Researcher: The target is bacterial phosphotriesterase: MNDFKFWGWDKKPRTMLRFIKPGDIFCVKLNDKKYIFGRIISKIFFGRVAEIFNYVSSTPEIEVEYIDSSKRMFAPIVLDSYTLFDRKFEKEADWRIIGHQNDYIPTDVDDVYFTFGEGAYCKKVDIWDNKTLISESEAKKLPKLAPQCDFDVKQLLKEYIKLE

The starting minibinder is: MIELVKKLAVKYAIKQFKKHGLTKEEGREILKEVFEQLDEQIEESNIDTFTLSNLIDAFFFLIYAIESRIRRALQKKKEKQ

A model of the two together, with the target as the first chain:
Amino acid sequence: MNDFKFWGWDKKPRTMLRFIKPGDIFCVKLNDKKYIFGRIISKIFFGRVAEIFNYVSSTPEIEVEYIDSSKRMFAPIVLDSYTLFDRKFEKEADWRIIGHQNDYIPTDVDDVYFTFGEGAYCKKVDIWDNKTLISESEAKKLPKLAPQCDFDVKQLLKEYIKLE
Amino acid sequence: MIELVKKLAVKYAIKQFKKHGLTKEEGREILKEVFEQLDEQIEESNIDTFTLSNLIDAFFFLIYAIESRIRRALQKKKEKQ
Repeated sequence: MNDFKFWGWDKKPRTMLRFIKPGDIFCVKLNDKKYIFGRIISKIFFGRVAEIFNYVSSTPEIEVEYIDSSKRMFAPIVLDSYTLFDRKFEKEADWRIIGHQNDYIPTDVDDVYFTFGEGAYCKKVDIWDNKTLISESEAKKLPKLAPQCDFDVKQLLKEYIKLE
Repeated sequence: MIELVKKLAVKYAIKQFKKHGLTKEEGREILKEVFEQLDEQIEESNIDTFTLSNLIDAFFFLIYAIESRIRRALQKKKEKQ
């Protein structure tokens, strides 16, 4: 059987938050000519940890070979999954779940951490939602946990691809 | 209690909505969405009893989710001109 199942861009313009799971393949429409793709790595309390593949397409379709060979465009991020995938009544959703990788096991994730909190209450979080109290000085050395909305991701993308 | 945490987040949110010039309707919608998301995440995490740690973590989630929604709302206003 295939390791992947794809239903494409048109079939599921909305996916409820509780159904967004590790191994889900998503597509982001940047404009009429450019699409990017990613994978949900894991669920944590603050959102979904995701990676964006270093691949840009003119269509909302991706071949398995590109997923298998693609490197991350940048370090994994935490998505504001509700605003991206689960907004009710949003007809022109730019972010859609288009497929799922069966039996997905994350790789290259052992050094992925995020931090939240302030002052005496700072924690680091791994992709499995394990949280450890850390000093504020240690927290400053880690990427801040801030769930990323569409605007946040598109700002980051400007460093890696040309947008209109 | 989680309801107290939600009330504290509302106080924070109101100050941020005024600071950024969001309407009452826009602010109400953001809070509704953020609280719905929190409730879903609590169910996903199978939290039966809140610890102090869980409550503080939930507070930070609410703050960050509100901030994310504010950024999204401001960008959409800019696009409409």

Modeller: All structures and binding effects here are predicted from computer-generated interfaces, not measured.

Researcher: Does the p.Ala65Trp binder still hold onto the target as well as before?

Modeller: Yes, and it is predicted to hold even better. Ala65, on binder helix 3, has no steady contact. Tryptophan reaches target Phe46 and Pro147 and hydrogen-bonds to the Phe46 backbone, probably filling unused space. This becomes the working design.

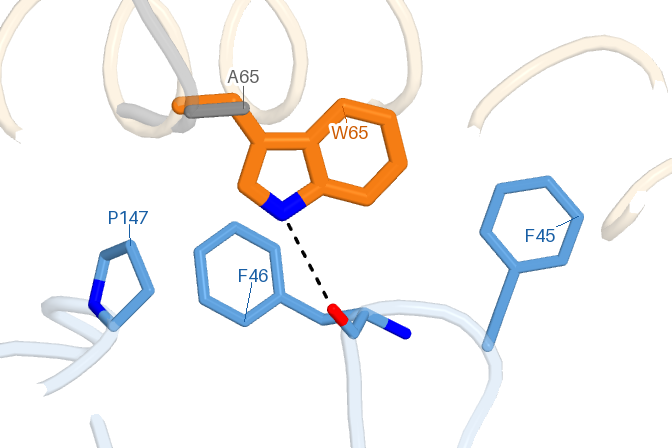
p.Ala65Trp beside target Phe45, Phe46 and Pro147, with the old side chain gray, the new orange and target residues blue. Dashes in these pictures mark polar contacts in a single prediction; the text goes by what most predictions agree on, which may be fewer bonds.

Researcher: Quick check on p.Tyr64Ile: gain, loss, or wash?

Modeller: A predicted loss. Tyrosine lies against target Phe46, Phe116, Lys144 and Leu145 and hydrogen-bonds to the Gly117 backbone. Isoleucine, shorter and lacking a hydroxyl, meets only Phe46 and Pro147. Tyrosine stays this round.

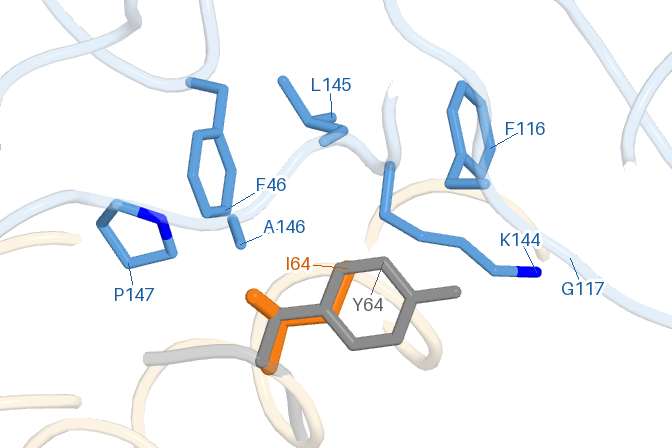
p.Tyr64Ile with target Phe46, Phe116, Gly117 and Pro147.

Researcher: Does p.Phe59Tyr bind better or worse than the working design?

Modeller: Neither; predicted binding is about equal. Neither ring steadily touches the target from this helix 3 position, so the hydroxyl seems to add nothing. Phenylalanine stays.

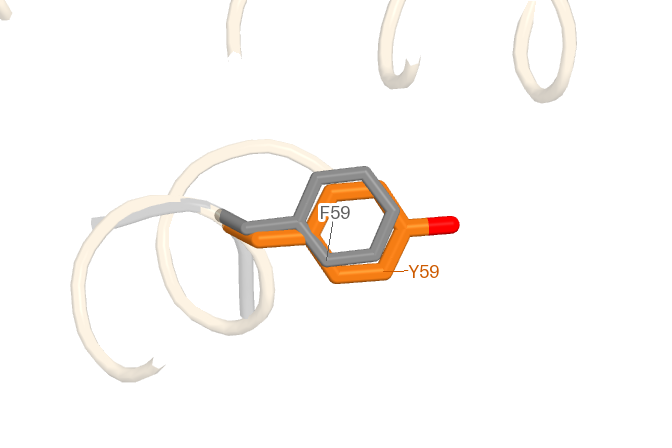
p.Phe59Tyr, with no target residue close enough to draw.

Researcher: If p.Gln37Ile + p.Phe60Asn + p.Arg72Val were the only differences, would binding remain the same?

Modeller: No, it is predicted to fall sharply. Binder Phe60 covers target Phe116, Gly117, Glu118 and Tyr121, whereas asparagine only grazes the first two. Isoleucine adds target Thr83 to a Tyr82 contact, and valine trades target Thr83 and a Glu90 salt bridge for Phe151. Losing the ring may matter most, but no change is isolated, and none is kept.

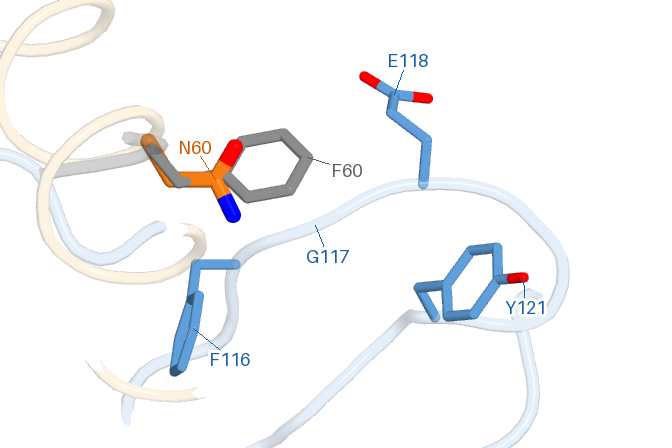
p.Phe60Asn with target Phe116, Gly117, Glu118 and Tyr121.

Researcher: Does p.Glu40Leu hold on as well as the working design?

Modeller: Yes, just as well in the prediction. On helix 2, leucine removes a negative charge near target Asp86 and touches Leu17 and Tyr82. The contacts don't explain why that brings no gain. Glutamate stays.

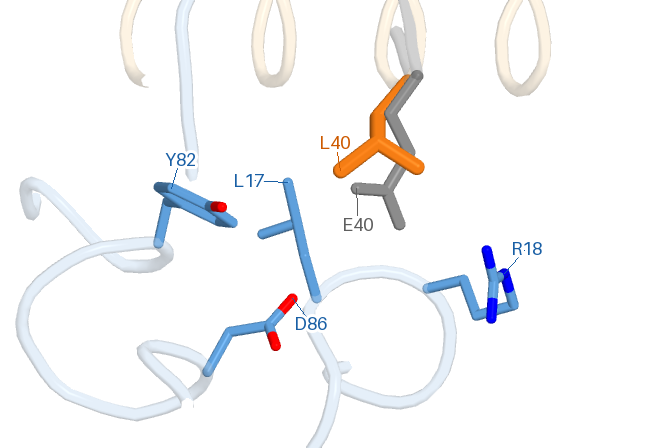
p.Glu40Leu with target Leu17, Tyr82 and Asp86.

Researcher: Gain, loss, or wash for p.Glu29Ala + p.Phe60Ala + p.Phe61Tyr?

Modeller: A large predicted loss, so all are dropped. Binder position 29 has no steady contact either way. Ala60 merely brushes target Phe116, while Tyr61 keeps target Phe45, Phe46 and Phe116 but loses Lys131 and Leu145. Both rounds removing binder Phe60 fare badly, suggesting its broad ring matters.

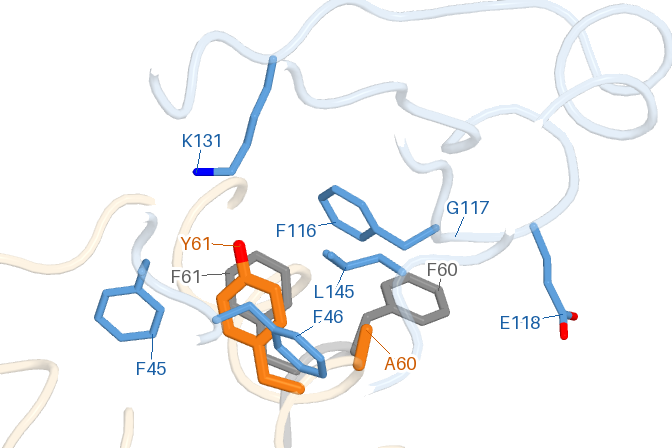
p.Phe60Ala + p.Phe61Tyr with target Phe45, Phe46 and Phe116.

Researcher: Tell me whether p.Glu33Trp + p.Glu40Lys + p.Ile56Ala leaves binding better or worse.

Modeller: Far worse, as modelled. Tryptophan rests on target Tyr82, which glutamate only skims, lysine finds no steady partner, and alanine still meets target Tyr121. Binder Ile42, Ser45 and Ile47 all lose target Phe45, so helix 2 and its adjoining loop may shift. The working design stands.

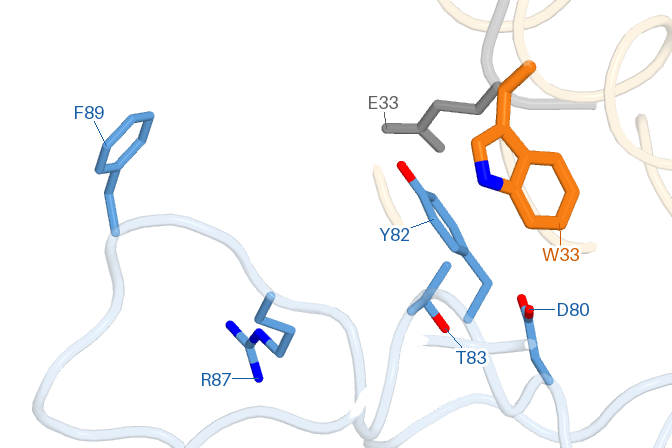
p.Glu33Trp with target Tyr82, Thr83 and Arg87.

Researcher: Would binding remain the same with p.Glu33Tyr + p.Ser45Tyr + p.Gln75Leu?

Modeller: No, computed binding drops steeply. Tyr33 hydrogen-bonds to target Asp80, Tyr45 to the backbone of target Lys43 and Phe45, and Leu75 retains target Phe151. However, the binder loses other contacts with target Phe45, Tyr121 and Lys123, which may outweigh the new bonds. Nothing carries forward.

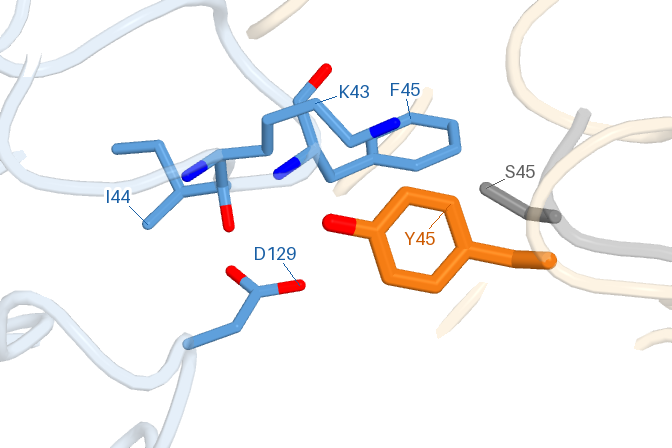
p.Ser45Tyr with target Lys43, Ile44 and Phe45.

Researcher: Does p.Ser45Phe + p.Asn46Gly + p.Gln75Gly hold on as well as before?

Modeller: Yes, and better, by prediction. At the end of helix 2, serine touches only target Phe45, while phenylalanine also covers Lys43 and Ile44. Binder position 46 still has no steady contact, though glycine might ease the loop's turn. Gly75 nearly releases target Phe151, and binder Arg71 gains a hydrogen bond to the target's Pro147 backbone. All three join the working design, their contributions unresolved.

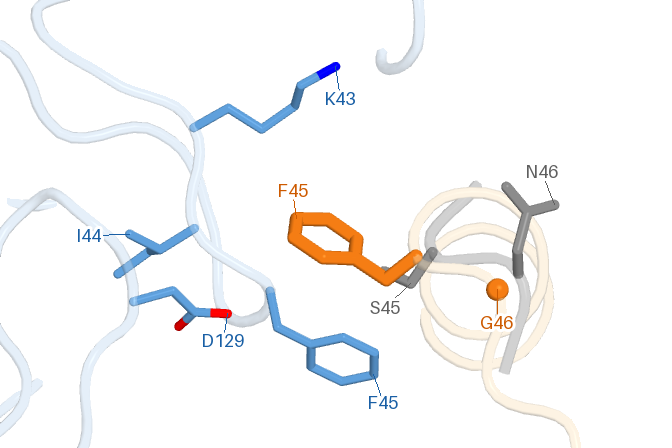
p.Ser45Phe + p.Asn46Gly with target Lys43, Ile44 and Phe45.

Researcher: Is p.Glu79Asn a gain, loss, or wash?

Modeller: A predicted wash. Asparagine removes a like charge near target Asp150 but finds no partner. Any repulsion at this end of helix 3 is probably mild. Glutamate stays.

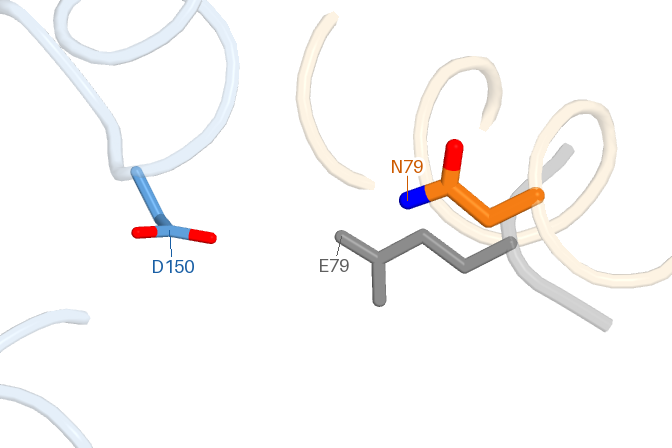
p.Glu79Asn with target Asp150.

Researcher: Is binding better or worse with p.Arg72Phe?

Modeller: Neither; modelled binding looks about equal. Both side chains touch target Thr83 and Cys149. Phenylalanine adds target Phe151 and removes a like charge near Arg87, but forfeits the Glu90 salt bridge. These effects may cancel, and the change is set aside.

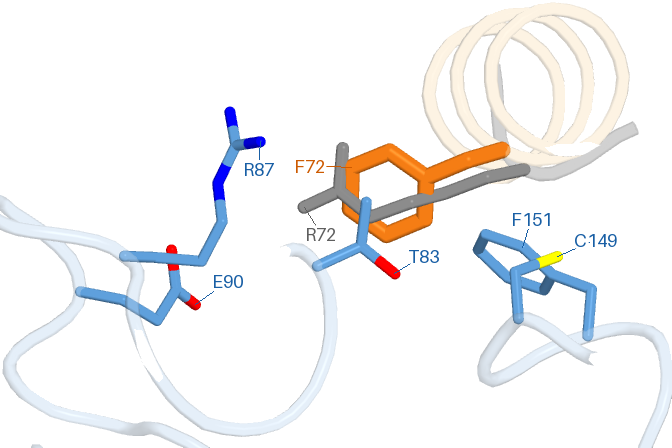
p.Arg72Phe with target Arg87, Glu90 and Phe151.

Researcher: With only p.Ile42Lys + p.Asp57Pro + p.Phe61His, would binding stay the same?

Modeller: No, it is expected to decrease. Lysine largely gives up isoleucine's contact with target Phe45. Proline loses aspartate's salt bridge to target Lys123 and hydrogen bond to Tyr121, and may strain helix 3. Histidine keeps target Phe45 and Phe46 but loses Phe116, Lys131 and Leu145. None is adopted.

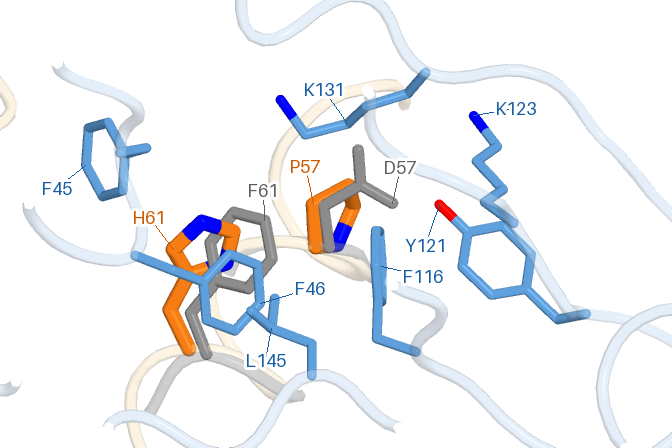
p.Asp57Pro + p.Phe61His with target Phe45, Phe46, Tyr121 and Lys123.

Researcher: Does p.Glu33Leu + p.Asp57Trp + p.Ser68Val still hold on as well?

Modeller: No, its predicted hold is far weaker, and it is discarded. It cannot be placed reliably, so its new contacts are unknown. The original residues form salt bridges to target Arg87 and Lys123 and hydrogen bonds to Tyr121, Asp80 and the Pro147 backbone, which hydrophobic replacements probably cannot make up for.

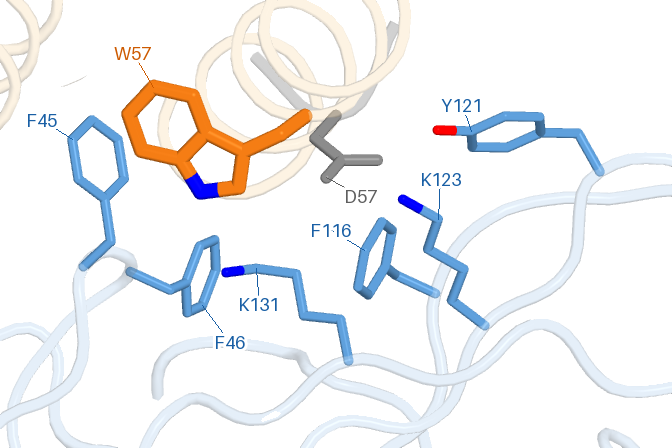
p.Asp57Trp laid onto the earlier design's pose, with target Phe116, Tyr121 and Lys123.

Researcher: Quick check on p.Tyr64Ile + p.Arg72Phe + p.Lys76Met: gain, loss, or wash?

Modeller: A predicted gain, and all three enter the working design. Ile64 lacks tyrosine's hydrogen bond but now reaches target Phe116 and Leu145 as well as Phe46 and Pro147. Binder Phe72 and Met76 exchange salt bridges to target Glu90 for packing against Phe151. Individually, Ile64 fares worse on an earlier design and Phe72 is neutral, so the benefit may come from Met76 or the combination.

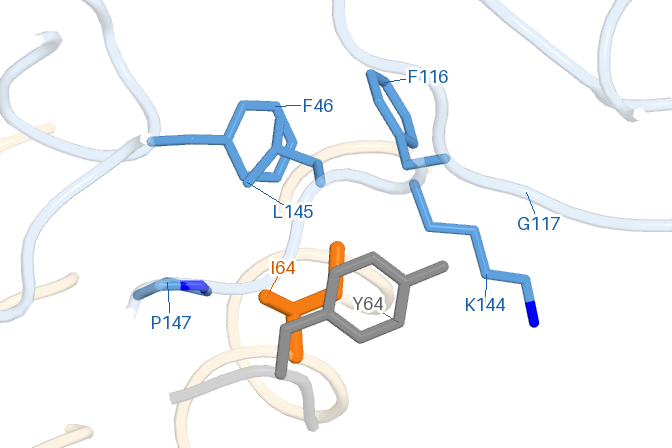
p.Tyr64Ile with target Phe46, Phe116, Leu145 and Pro147.

Researcher: Does p.Glu44Lys + p.Phe45Tyr + p.Arg71Glu leave binding better or worse?

Modeller: Far worse in the prediction. Two salt bridges become like-charge pairs: binder Lys44 faces target Lys43, and binder Glu71 faces target Asp152. Tyrosine gains a hydrogen bond to the target's Phe45 backbone but loses Lys43 and Ile44. Repulsion is a plausible cause, though not isolated. The working design stands.

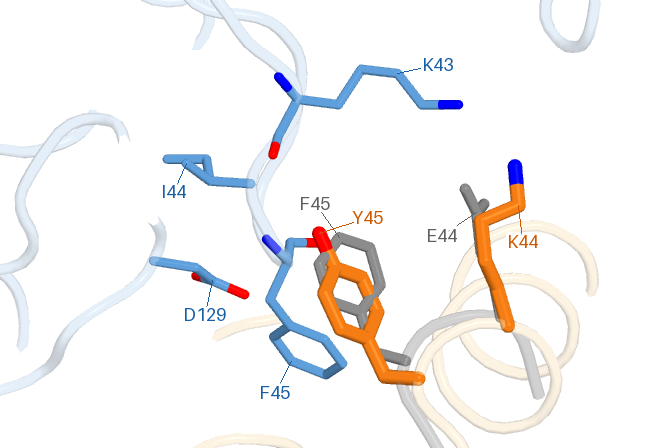
p.Glu44Lys + p.Phe45Tyr with target Lys43, Phe45 and Asp129.

Researcher: Would binding remain the same with p.Gln41Leu + p.Phe60Tyr + p.Trp65Ala?

Modeller: No, computed binding decreases, so none is kept. Leucine cannot make glutamine's hydrogen bonds to the backbone of target Ile44 and Phe45. Alanine loses tryptophan's contacts with target Phe46, Asp80 and Pro147. Binder Tyr60 keeps phenylalanine's partners, making the other two changes likelier causes.

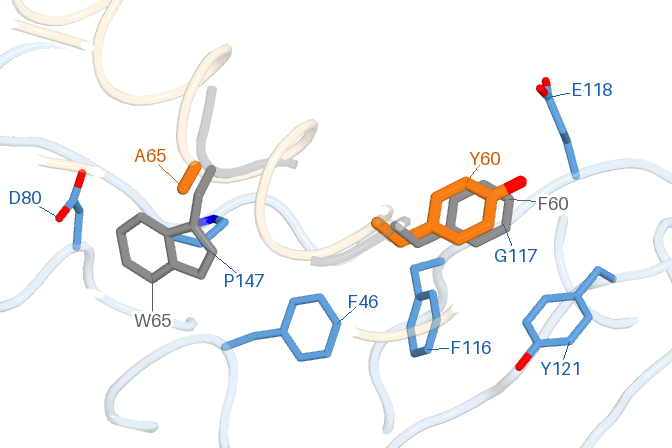
p.Phe60Tyr + p.Trp65Ala with target Phe46, Phe116, Tyr121 and Pro147.

Researcher: Does p.Glu33Gln + p.Ile47Val + p.Arg71Leu hold on as well as before?

Modeller: No, it is predicted to hold much less well. Glutamine only skims target Tyr82, and the shorter valine almost loses target Phe45. Leucine gives up arginine's salt bridge to target Asp152 and hydrogen bond to the Pro147 backbone, possibly the greatest cost. All are dropped.

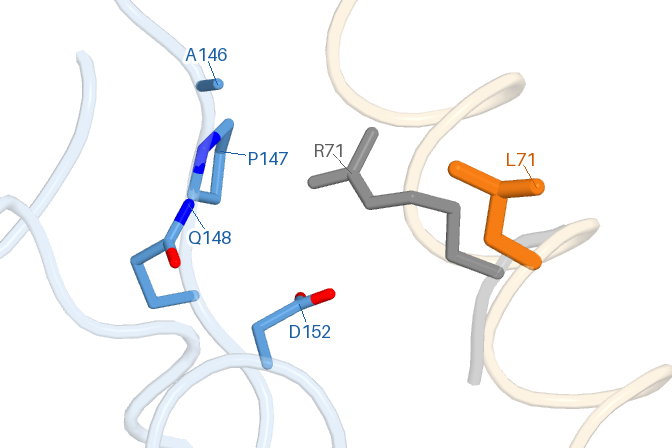
p.Arg71Leu with target Pro147 and Asp152.

Researcher: Which design is best overall?

Modeller: The one carrying p.Ser45Phe + p.Asn46Gly + p.Tyr64Ile + p.Ala65Trp + p.Arg72Phe + p.Gln75Gly + p.Lys76Met. It is predicted to bind far better than the start, with a confidently modelled interface.

Its sequence is: MIELVKKLAVKYAIKQFKKHGLTKEEGREILKEVFEQLDEQIEEFGIDTFTLSNLIDAFFFLIIWIESRIRFALGMKKEKQ

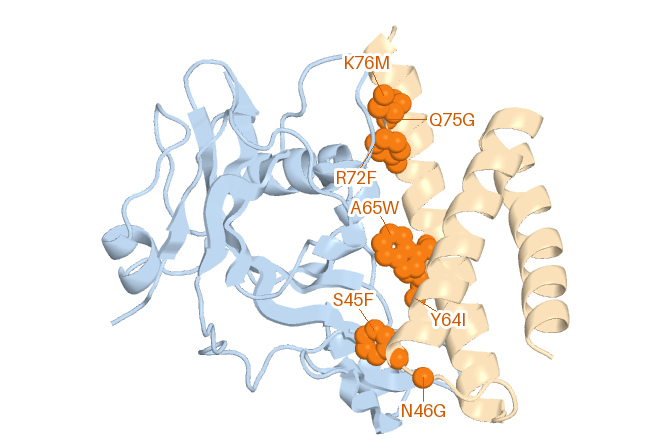
The final complex, with the target pale blue, the binder pale orange and side chains differing from the start as orange spheres.

Researcher: What does this target want from a binder?

Modeller: The predictions favor hydrophobic cover over target Phe45, Phe46, Phe116 and Pro147, supplied by aromatic rings at binder positions 45, 60, 61 and 65. Trp65 has the clearest evidence, improving predicted binding by itself. Binder Ile64 is favored only alongside Phe72 and Met76, which both meet target Phe151.

Around that core, they favor complementary charges: binder Glu44 for target Lys43, Asp57 for target Lys123, and Arg71 for target Asp152, with binder Gln41 hydrogen-bonding to the target backbone. They disfavor removing or reversing those charges, shrinking binder Phe60, or placing tyrosine at binder position 45, although these warnings all rest on combined changes.